Q: A phenylalanine on a target helix, one of several aromatic residues in a largely hydrophobic patch, marks this site on a nitroreductase family deazaflavin-dependent oxidoreductase from unclassified Candidatus Bathyarchaeota.

The target is: MPIPKQITIINKHITNRFFILFAGWIPPLAIVEHRGRVSGRRYKTPILAFPTSNGYVFALTYGRNVDWVKNLQASGRGVLKYNGDADPIHSLRYTSIEDVKEMLPVMVRQFLRILKVNDFLRVNNEG

The starting 67-residue minibinder is: EEEEDDDDEMTKKEQRQMMIMQLGAAAYWGEEFLKARRRGDEKALFALFLFLFFFSLAFFLYYEEED

Structure prediction before any mutation:
Amino acid sequence: MPIPKQITIINKHITNRFFILFAGWIPPLAIVEHRGRVSGRRYKTPILAFPTSNGYVFALTYGRNVDWVKNLQASGRGVLKYNGDADPIHSLRYTSIEDVKEMLPVMVRQFLRILKVNDFLRVNNEG
Amino acid sequence: EEEEDDDDEMTKKEQRQMMIMQLGAAAYWGEEFLKARRRGDEKALFALFLFLFFFSLAFFLYYEEED
């Protein structure tokens, strides 16, 4: 039996809003706060993040040419909400899945390889 | 200035990104479940719930994208 369209539309909006609310609390989900290059507005973008000894690595599921990456690179800093913490980040640099594979859980790494996600952004936290 | 439309973008890119993130989270918690089950850890049920939760959300979004 198909789900009624009205319920589907409502559930999608509710899911998207709740996802943003809780993504910063449940690994590997995270929320990166970044500032628009033109507008100056603060935005929050849910991402996949994996901790390192001195910061995080972010999966660039849409590659390097996305606004949240461009905004972070332009400002050189941001804030990451991860596992209940708000962590200022800086020193952003691109890297590849081969350089960060030990930081990824095995099932997550294989999932990202299947999707051909090879680009990652490495960042430092305040330390 | 093609990046300037991202402010209002409840777009197919955002939907696909959310689906990918939900499947990535499912993969993460599926691995945590298997690890916790092997240890006999009581948190295995929590990990299983999160796996099922994220997998179901991803499936729901995928189903919505079909005609």

How do they meet?

A: The binder's first helix lies across that residue, target Phe19, and the surrounding patch, while its second helix touches target Phe22. All structures and binding effects here are predictions, not experimental findings.

Q: Would a binder with isoleucine in place of Lys13, tyrosine in place of Gln15 and isoleucine in place of Arg16 improve our hit?

A: No, it's a predicted lateral change. These first-helix mutations lose hydrogen bonds to target Tyr62 and Lys12 but still lie against both, so those bonds seem replaceable.

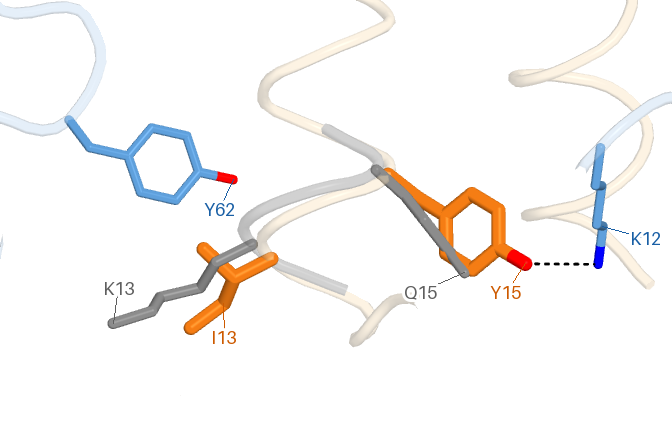
Isoleucine and tyrosine in place of Lys13 and Gln15, with old side chains gray, new ones orange, and target Lys12 and Tyr62 blue. These views use one predicted model apiece and draw its polar contacts as dashes; some don't hold up in repeat predictions, and the text doesn't count them.

Q: Does binding survive lysine in place of Glu3, histidine in place of binder Lys12 and glutamate in place of Met18?

A: Yes, it's predicted intact. Loop residue 3 loosens from target Asp67, position 12 stays unengaged, and first-helix residue 18 keeps target Phe19 but loses Asn16.

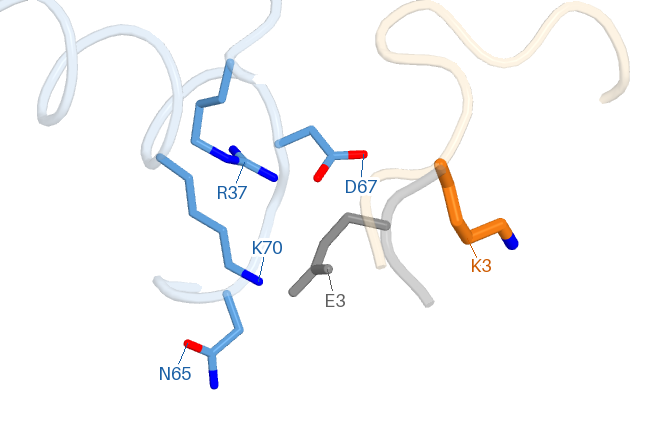
Lysine in place of Glu3, with target Arg37, Asp67 and Lys70.

Q: Tell me if glutamine in place of Glu3, with glutamate in place of both Asp6 and Lys13, compromises binding.

A: No, modelled binding is intact. Residue 3 moves from target Asp67 to Tyr43, residue 6 stays free, and residue 13 leaves target Tyr62, apparently a dispensable contact.

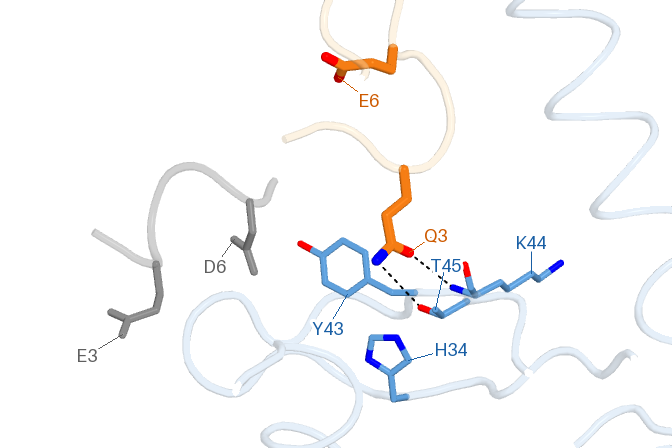
Glutamine and glutamate in place of Glu3 and Asp6 near target Tyr43, with the old binder overlaid on the new pose.

Q: Would arginine in place of Glu3, leucine in place of Glu4 and phenylalanine in place of Tyr28 be an improvement?

A: No, the prediction is level. Arg3 leaves target Asp67, which Leu4 only grazes. In the first helix, Phe28 keeps target Pro27, Pro28, Pro105 and Val108, suggesting that this nonpolar pocket needs no hydroxyl.

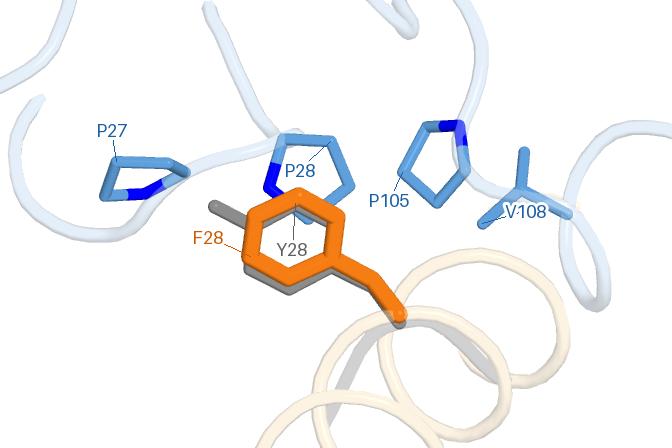
Phenylalanine in place of Tyr28, among target Pro27, Pro28, Pro105 and Val108.

Q: Does binding survive leucine in place of Trp29, tryptophan in place of Phe54 and leucine in place of Phe60?

A: No, it's predicted to weaken, and the mutant cannot be placed reliably. Originally Trp29 hydrogen-bonds to target Pro27's backbone, while on the second helix Phe54 meets target Phe22, Ile26 and Leu29, and Phe60 target Asn11. Losing that bond or crowding position 54 could be responsible.

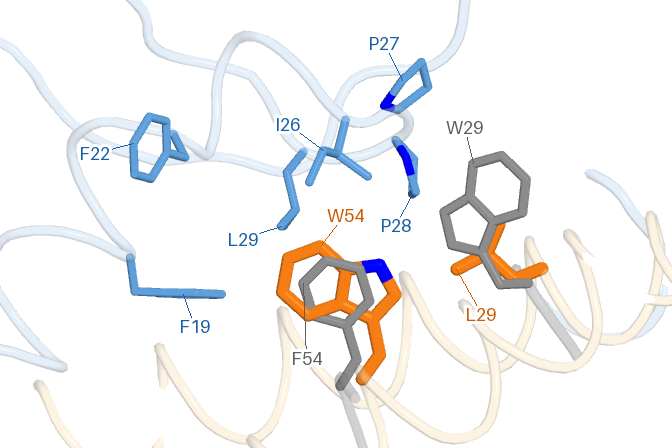
Tryptophan and leucine in place of Phe54 and Trp29, with target Phe22, Ile26 and Pro27.

Q: Tell me if arginine in place of Gln17 and alanine in place of Glu31, both in the first helix, compromise binding.

A: No, computed binding holds. Ala31 loses hydrogen bonds to the backbone of target Val106 and Met107. Arg17 trades a bond with target Thr61 for one with Pro46's backbone and rests on Tyr62, which may compensate.

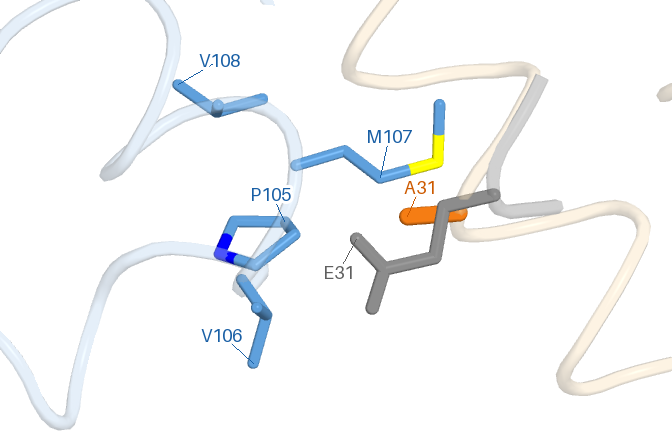
Alanine in place of Glu31, beside target Pro105, Val106 and Met107.

Q: Would aspartate in place of Glu4, glutamate in place of Asp6 and isoleucine in place of Ala27 improve our hit?

A: No, it's a sideways move in the predictions. Neither loop residue engages. First-helix Ile27 adds target Phe111 to alanine's Met107 and Val108, so there seems to be spare room.

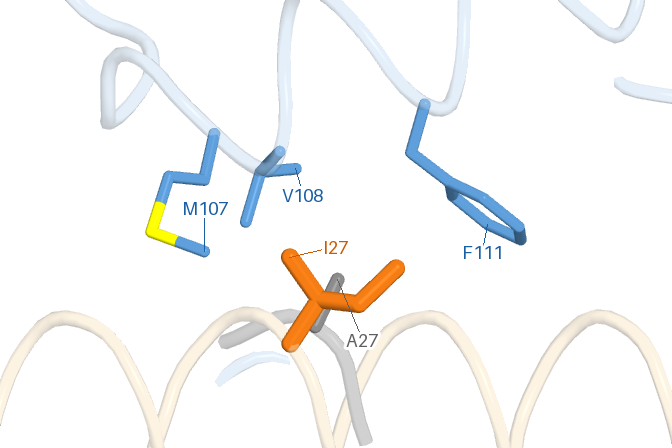
Isoleucine in place of Ala27, with target Met107, Val108 and Phe111.

Q: Does binding survive tryptophan in place of Lys13, tyrosine in place of Gly24 and leucine in place of Glu31?

A: No, predicted binding weakens greatly, leaving no trustworthy arrangement. First-helix Gly24 skims target Pro28, Val108 and Phe111, where tyrosine may not fit. Leucine also cannot make Glu31's hydrogen bonds, and Lys13's contact with target Tyr62 may suffer, so the cause is unresolved.

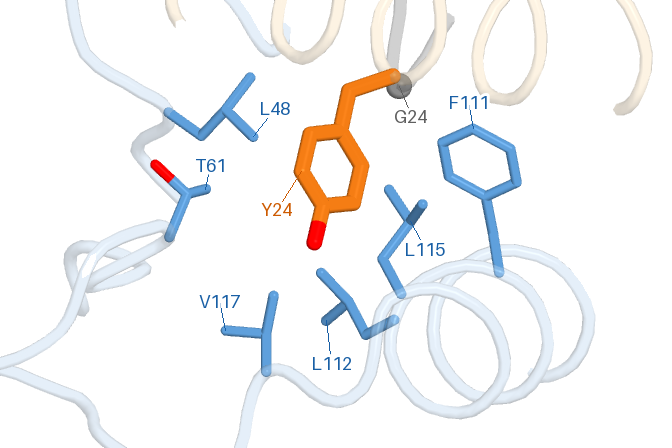
Tyrosine in place of Gly24, with target Leu48, Phe111 and Leu115.

Q: Tell me if glutamate in place of Gln17 and valine in place of Glu31 compromise binding.

A: Yes, severely in the predictions, which yield no dependable placement. The old residues hydrogen-bond to target Thr61, Val106 and Met107. Valine's side chain cannot hydrogen-bond and suits helices poorly, but neither mutation is isolated.

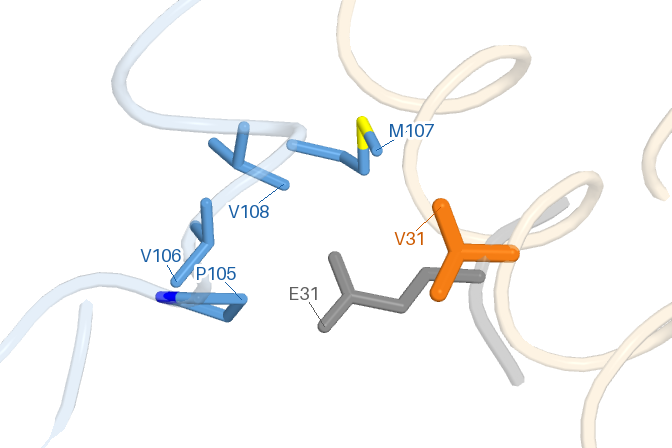
Valine in place of Glu31, with target Pro105, Val106 and Met107.

Q: Would asparagine in place of Gln15, with tyrosine in place of both Arg16 and Phe60, improve our hit?

A: No, expected binding is similar. Position 15 loses its hydrogen bond to target Lys12, position 16 still grazes target Tyr62, and position 60 loosens from target Asn11. These contacts look peripheral.

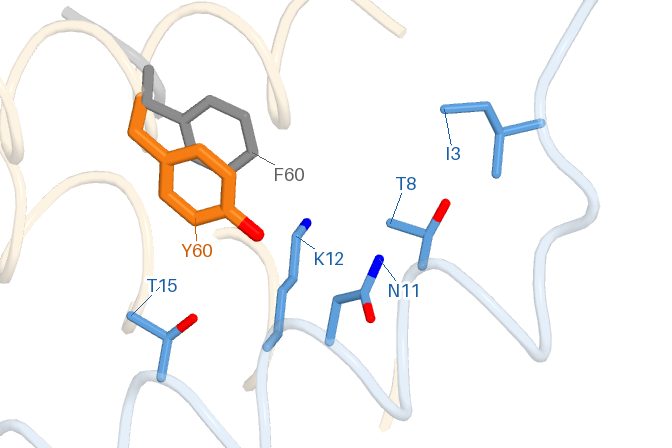
Tyrosine in place of Phe60, near target Asn11 and Thr15.

Q: Does binding survive asparagine in place of Glu9 and leucine in place of Met21?

A: Yes, and it's predicted to improve, so this mutant replaces the start as the best design so far. Loop position 9 has no lasting contact either way. First-helix Leu21 drops target Leu29 but keeps Phe19, Pro46, Ile47 and Leu48. Less flexible leucine may suit this hydrophobic pocket, though the mutations share the credit.

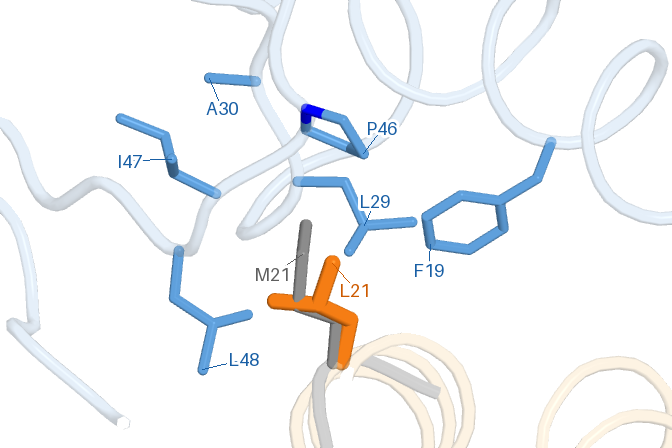
Leucine in place of Met21, among target Phe19, Pro46, Ile47 and Leu48.

Q: Tell me if alanine in place of Gly24 and glutamine in place of Glu64 compromise that design's binding.

A: No, it's predicted intact. Alanine's methyl settles against target Leu48 and Phe111, which glycine only skims, so a small side chain appears to fit. Second-helix residue 64 leaves target Thr8 and loosens from Lys12. Neither mutation is kept.

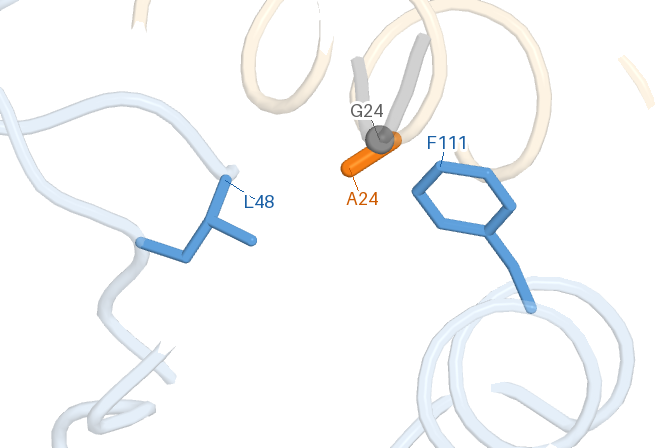
Alanine in place of Gly24, beside target Leu48 and Phe111.

Q: Would glutamate in place of Gln17, arginine in place of Met18 and glutamine in place of binder Asp67 improve our hit?

A: Yes, it's a predicted improvement, and all three carry forward. Arg18 keeps target Phe19 and now hydrogen-bonds to Asn16, plausibly suiting a long side chain with a polar tip. Glu17 loses the bond to target Thr61, and the binder's last residue stays free. Glutamate's acceptance here casts suspicion on valine in the earlier pair.

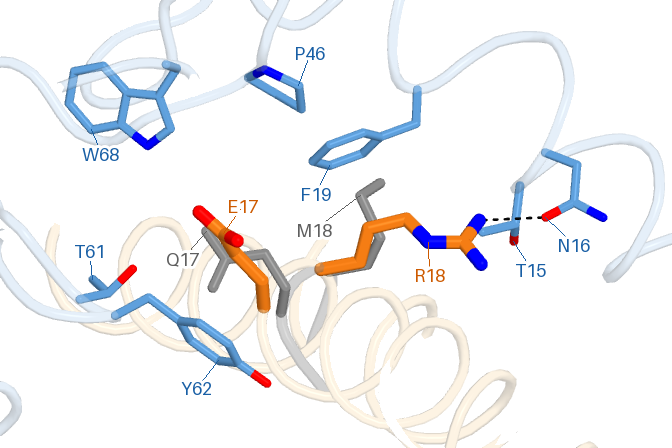
Arginine and glutamate in place of Met18 and Gln17, with target Asn16, Phe19, Thr61 and Tyr62.

Q: Does binding survive glutamine in place of Glu17, methionine in place of Leu23 and isoleucine in place of Tyr63?

A: No, modelled binding weakens. Gln17 regains its bond to target Thr61, first-helix Met23 keeps target Phe111, and second-helix position 63 remains unengaged. The contacts don't explain the setback.

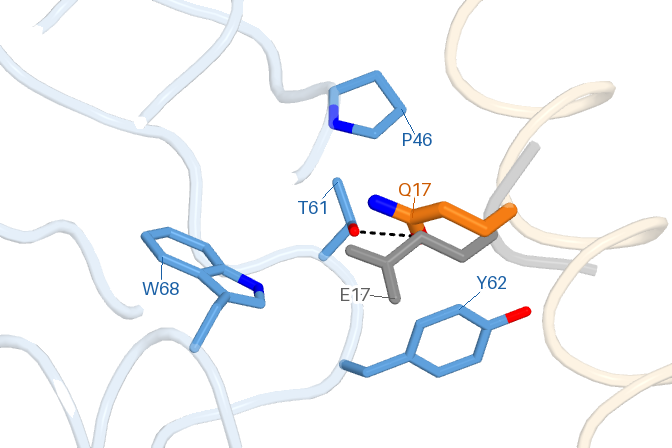
Glutamine in place of Glu17, near target Thr61 and Tyr62.

Q: Tell me if glutamine in place of both Glu1 and Arg18, with serine in place of Phe60, compromises binding.

A: No, it's expected to hold. Residue 1 only brushes the target either way, Gln18 keeps target Phe19 without the Asn16 bond, and Ser60 leaves target Asn11. Arginine's hydrogen bond therefore seems optional.

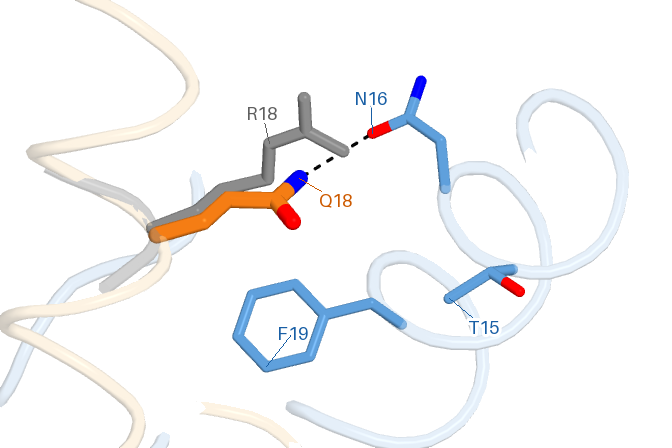
Glutamine in place of Arg18, with target Asn16 and Phe19.

Q: Would valine in place of Glu2, proline in place of Glu31 and tyrosine in place of Phe60 beat the best design so far?

A: No, it's a predicted setback. Val2 and Tyr60 loosen from target Arg37 and Asn11. Pro31 keeps only target Met107, losing both backbone bonds. Since alanine also loses them in a tolerated mutant, helix distortion may contribute.

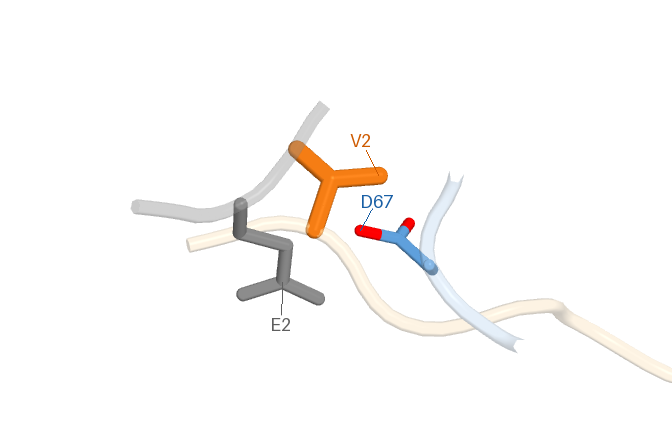
Valine in place of Glu2 near target Asp67, with the old binder overlaid on the new pose.

Q: Does binding survive aspartate in place of Glu2 and proline in place of Arg18?

A: No, computed binding weakens sharply. Asp2 only grazes target Arg37, and Pro18 loses target Asn16 and Phe19. The binder shifts, pulling its Phe54 off target Phe22, Ile26 and Leu29. Proline probably disrupts the first helix.

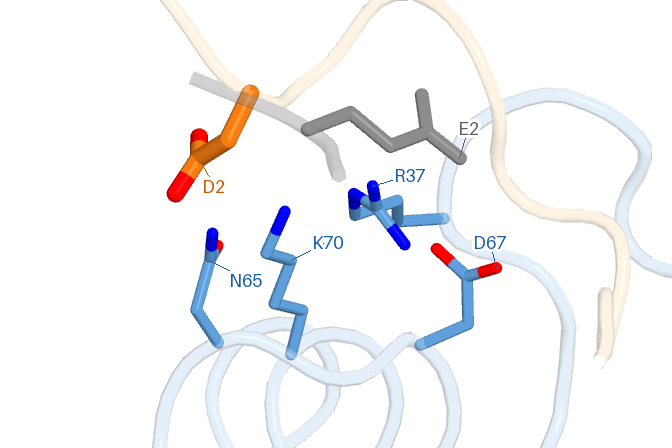
Aspartate in place of Glu2, with target Arg37 and Asp67.

Q: Tell me if arginine in place of Leu57, glutamine in place of Glu64 and leucine in place of Glu65 compromise binding.

A: They don't; they're predicted to strengthen it, and these second-helix mutations are kept. Residue 57 still brushes target Thr15 but leaves Phe22, residue 64 leaves target Lys12, and residue 65 stays free. Contacts don't account for the gain, though reduced negative charge might.

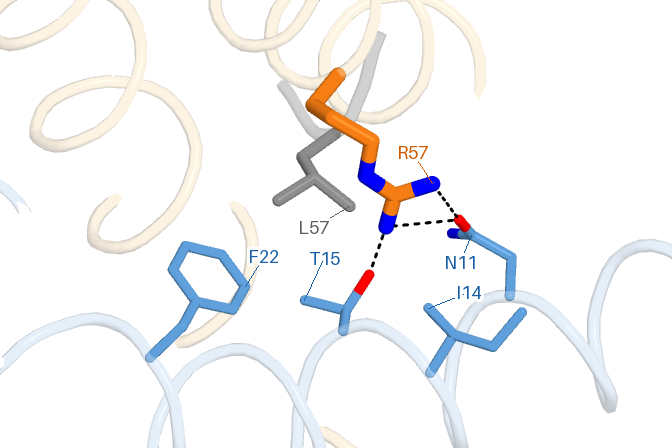
Arginine in place of Leu57, near target Thr15 and Phe22.

Q: Would leucine in place of Met10, valine in place of binder Ile20 and phenylalanine in place of Ala27 improve our hit?

A: No, the predicted change is lateral. Loop residue Leu10 gains target Asn16, and Phe27 adds target Phe111. First-helix Val20 keeps target Phe111 but loses Thr61, Tyr62 and Leu115, so gains and losses may cancel.

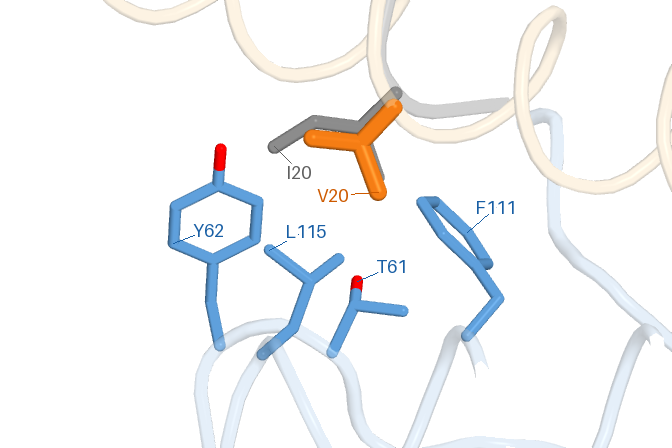
Valine in place of binder Ile20, with target Thr61, Tyr62, Phe111 and Leu115.

Q: Which design is best overall?

A: The one carrying Asn9, Glu17, Arg18, Leu21, Arg57, Gln64, Leu65 and Gln67. It has a confidently modelled interface and is predicted to bind far better than the start.

Its sequence is: EEEEDDDDNMTKKEQRERMILQLGAAAYWGEEFLKARRRGDEKALFALFLFLFFFSRAFFLYYQLEQ

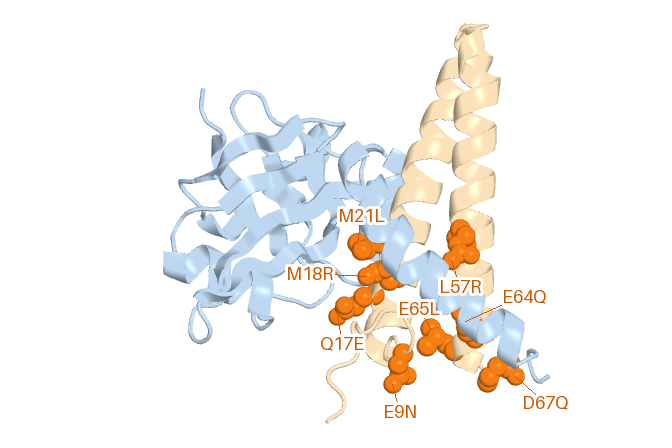
The final complex, with the target pale blue, the binder pale orange and changed side chains as orange spheres.

Q: What does this target want from a binder?

A: The predictions favor an unbroken first helix with a hydrophobic face: Leu21 against target Phe19 and Pro46 to Leu48, Ile20 and Leu23 against target Phe111, and an aromatic ring at 28 among the target's prolines. Binder Trp29 and Glu31 hydrogen-bond to the target backbone, and Phe53 and Phe54 cover target Phe22, though none is tested alone.

Binder position 18 accepts several long side chains over target Phe19, position 24 accepts glycine or alanine, and position 27 tolerates bulk without evident gain. Glu17 and a less acidic second-helix end accompany predicted improvements. The predictions disfavor combinations with proline at 18 or 31, valine or leucine at 31, tyrosine at 24, or Trp29 and Phe54 replaced together.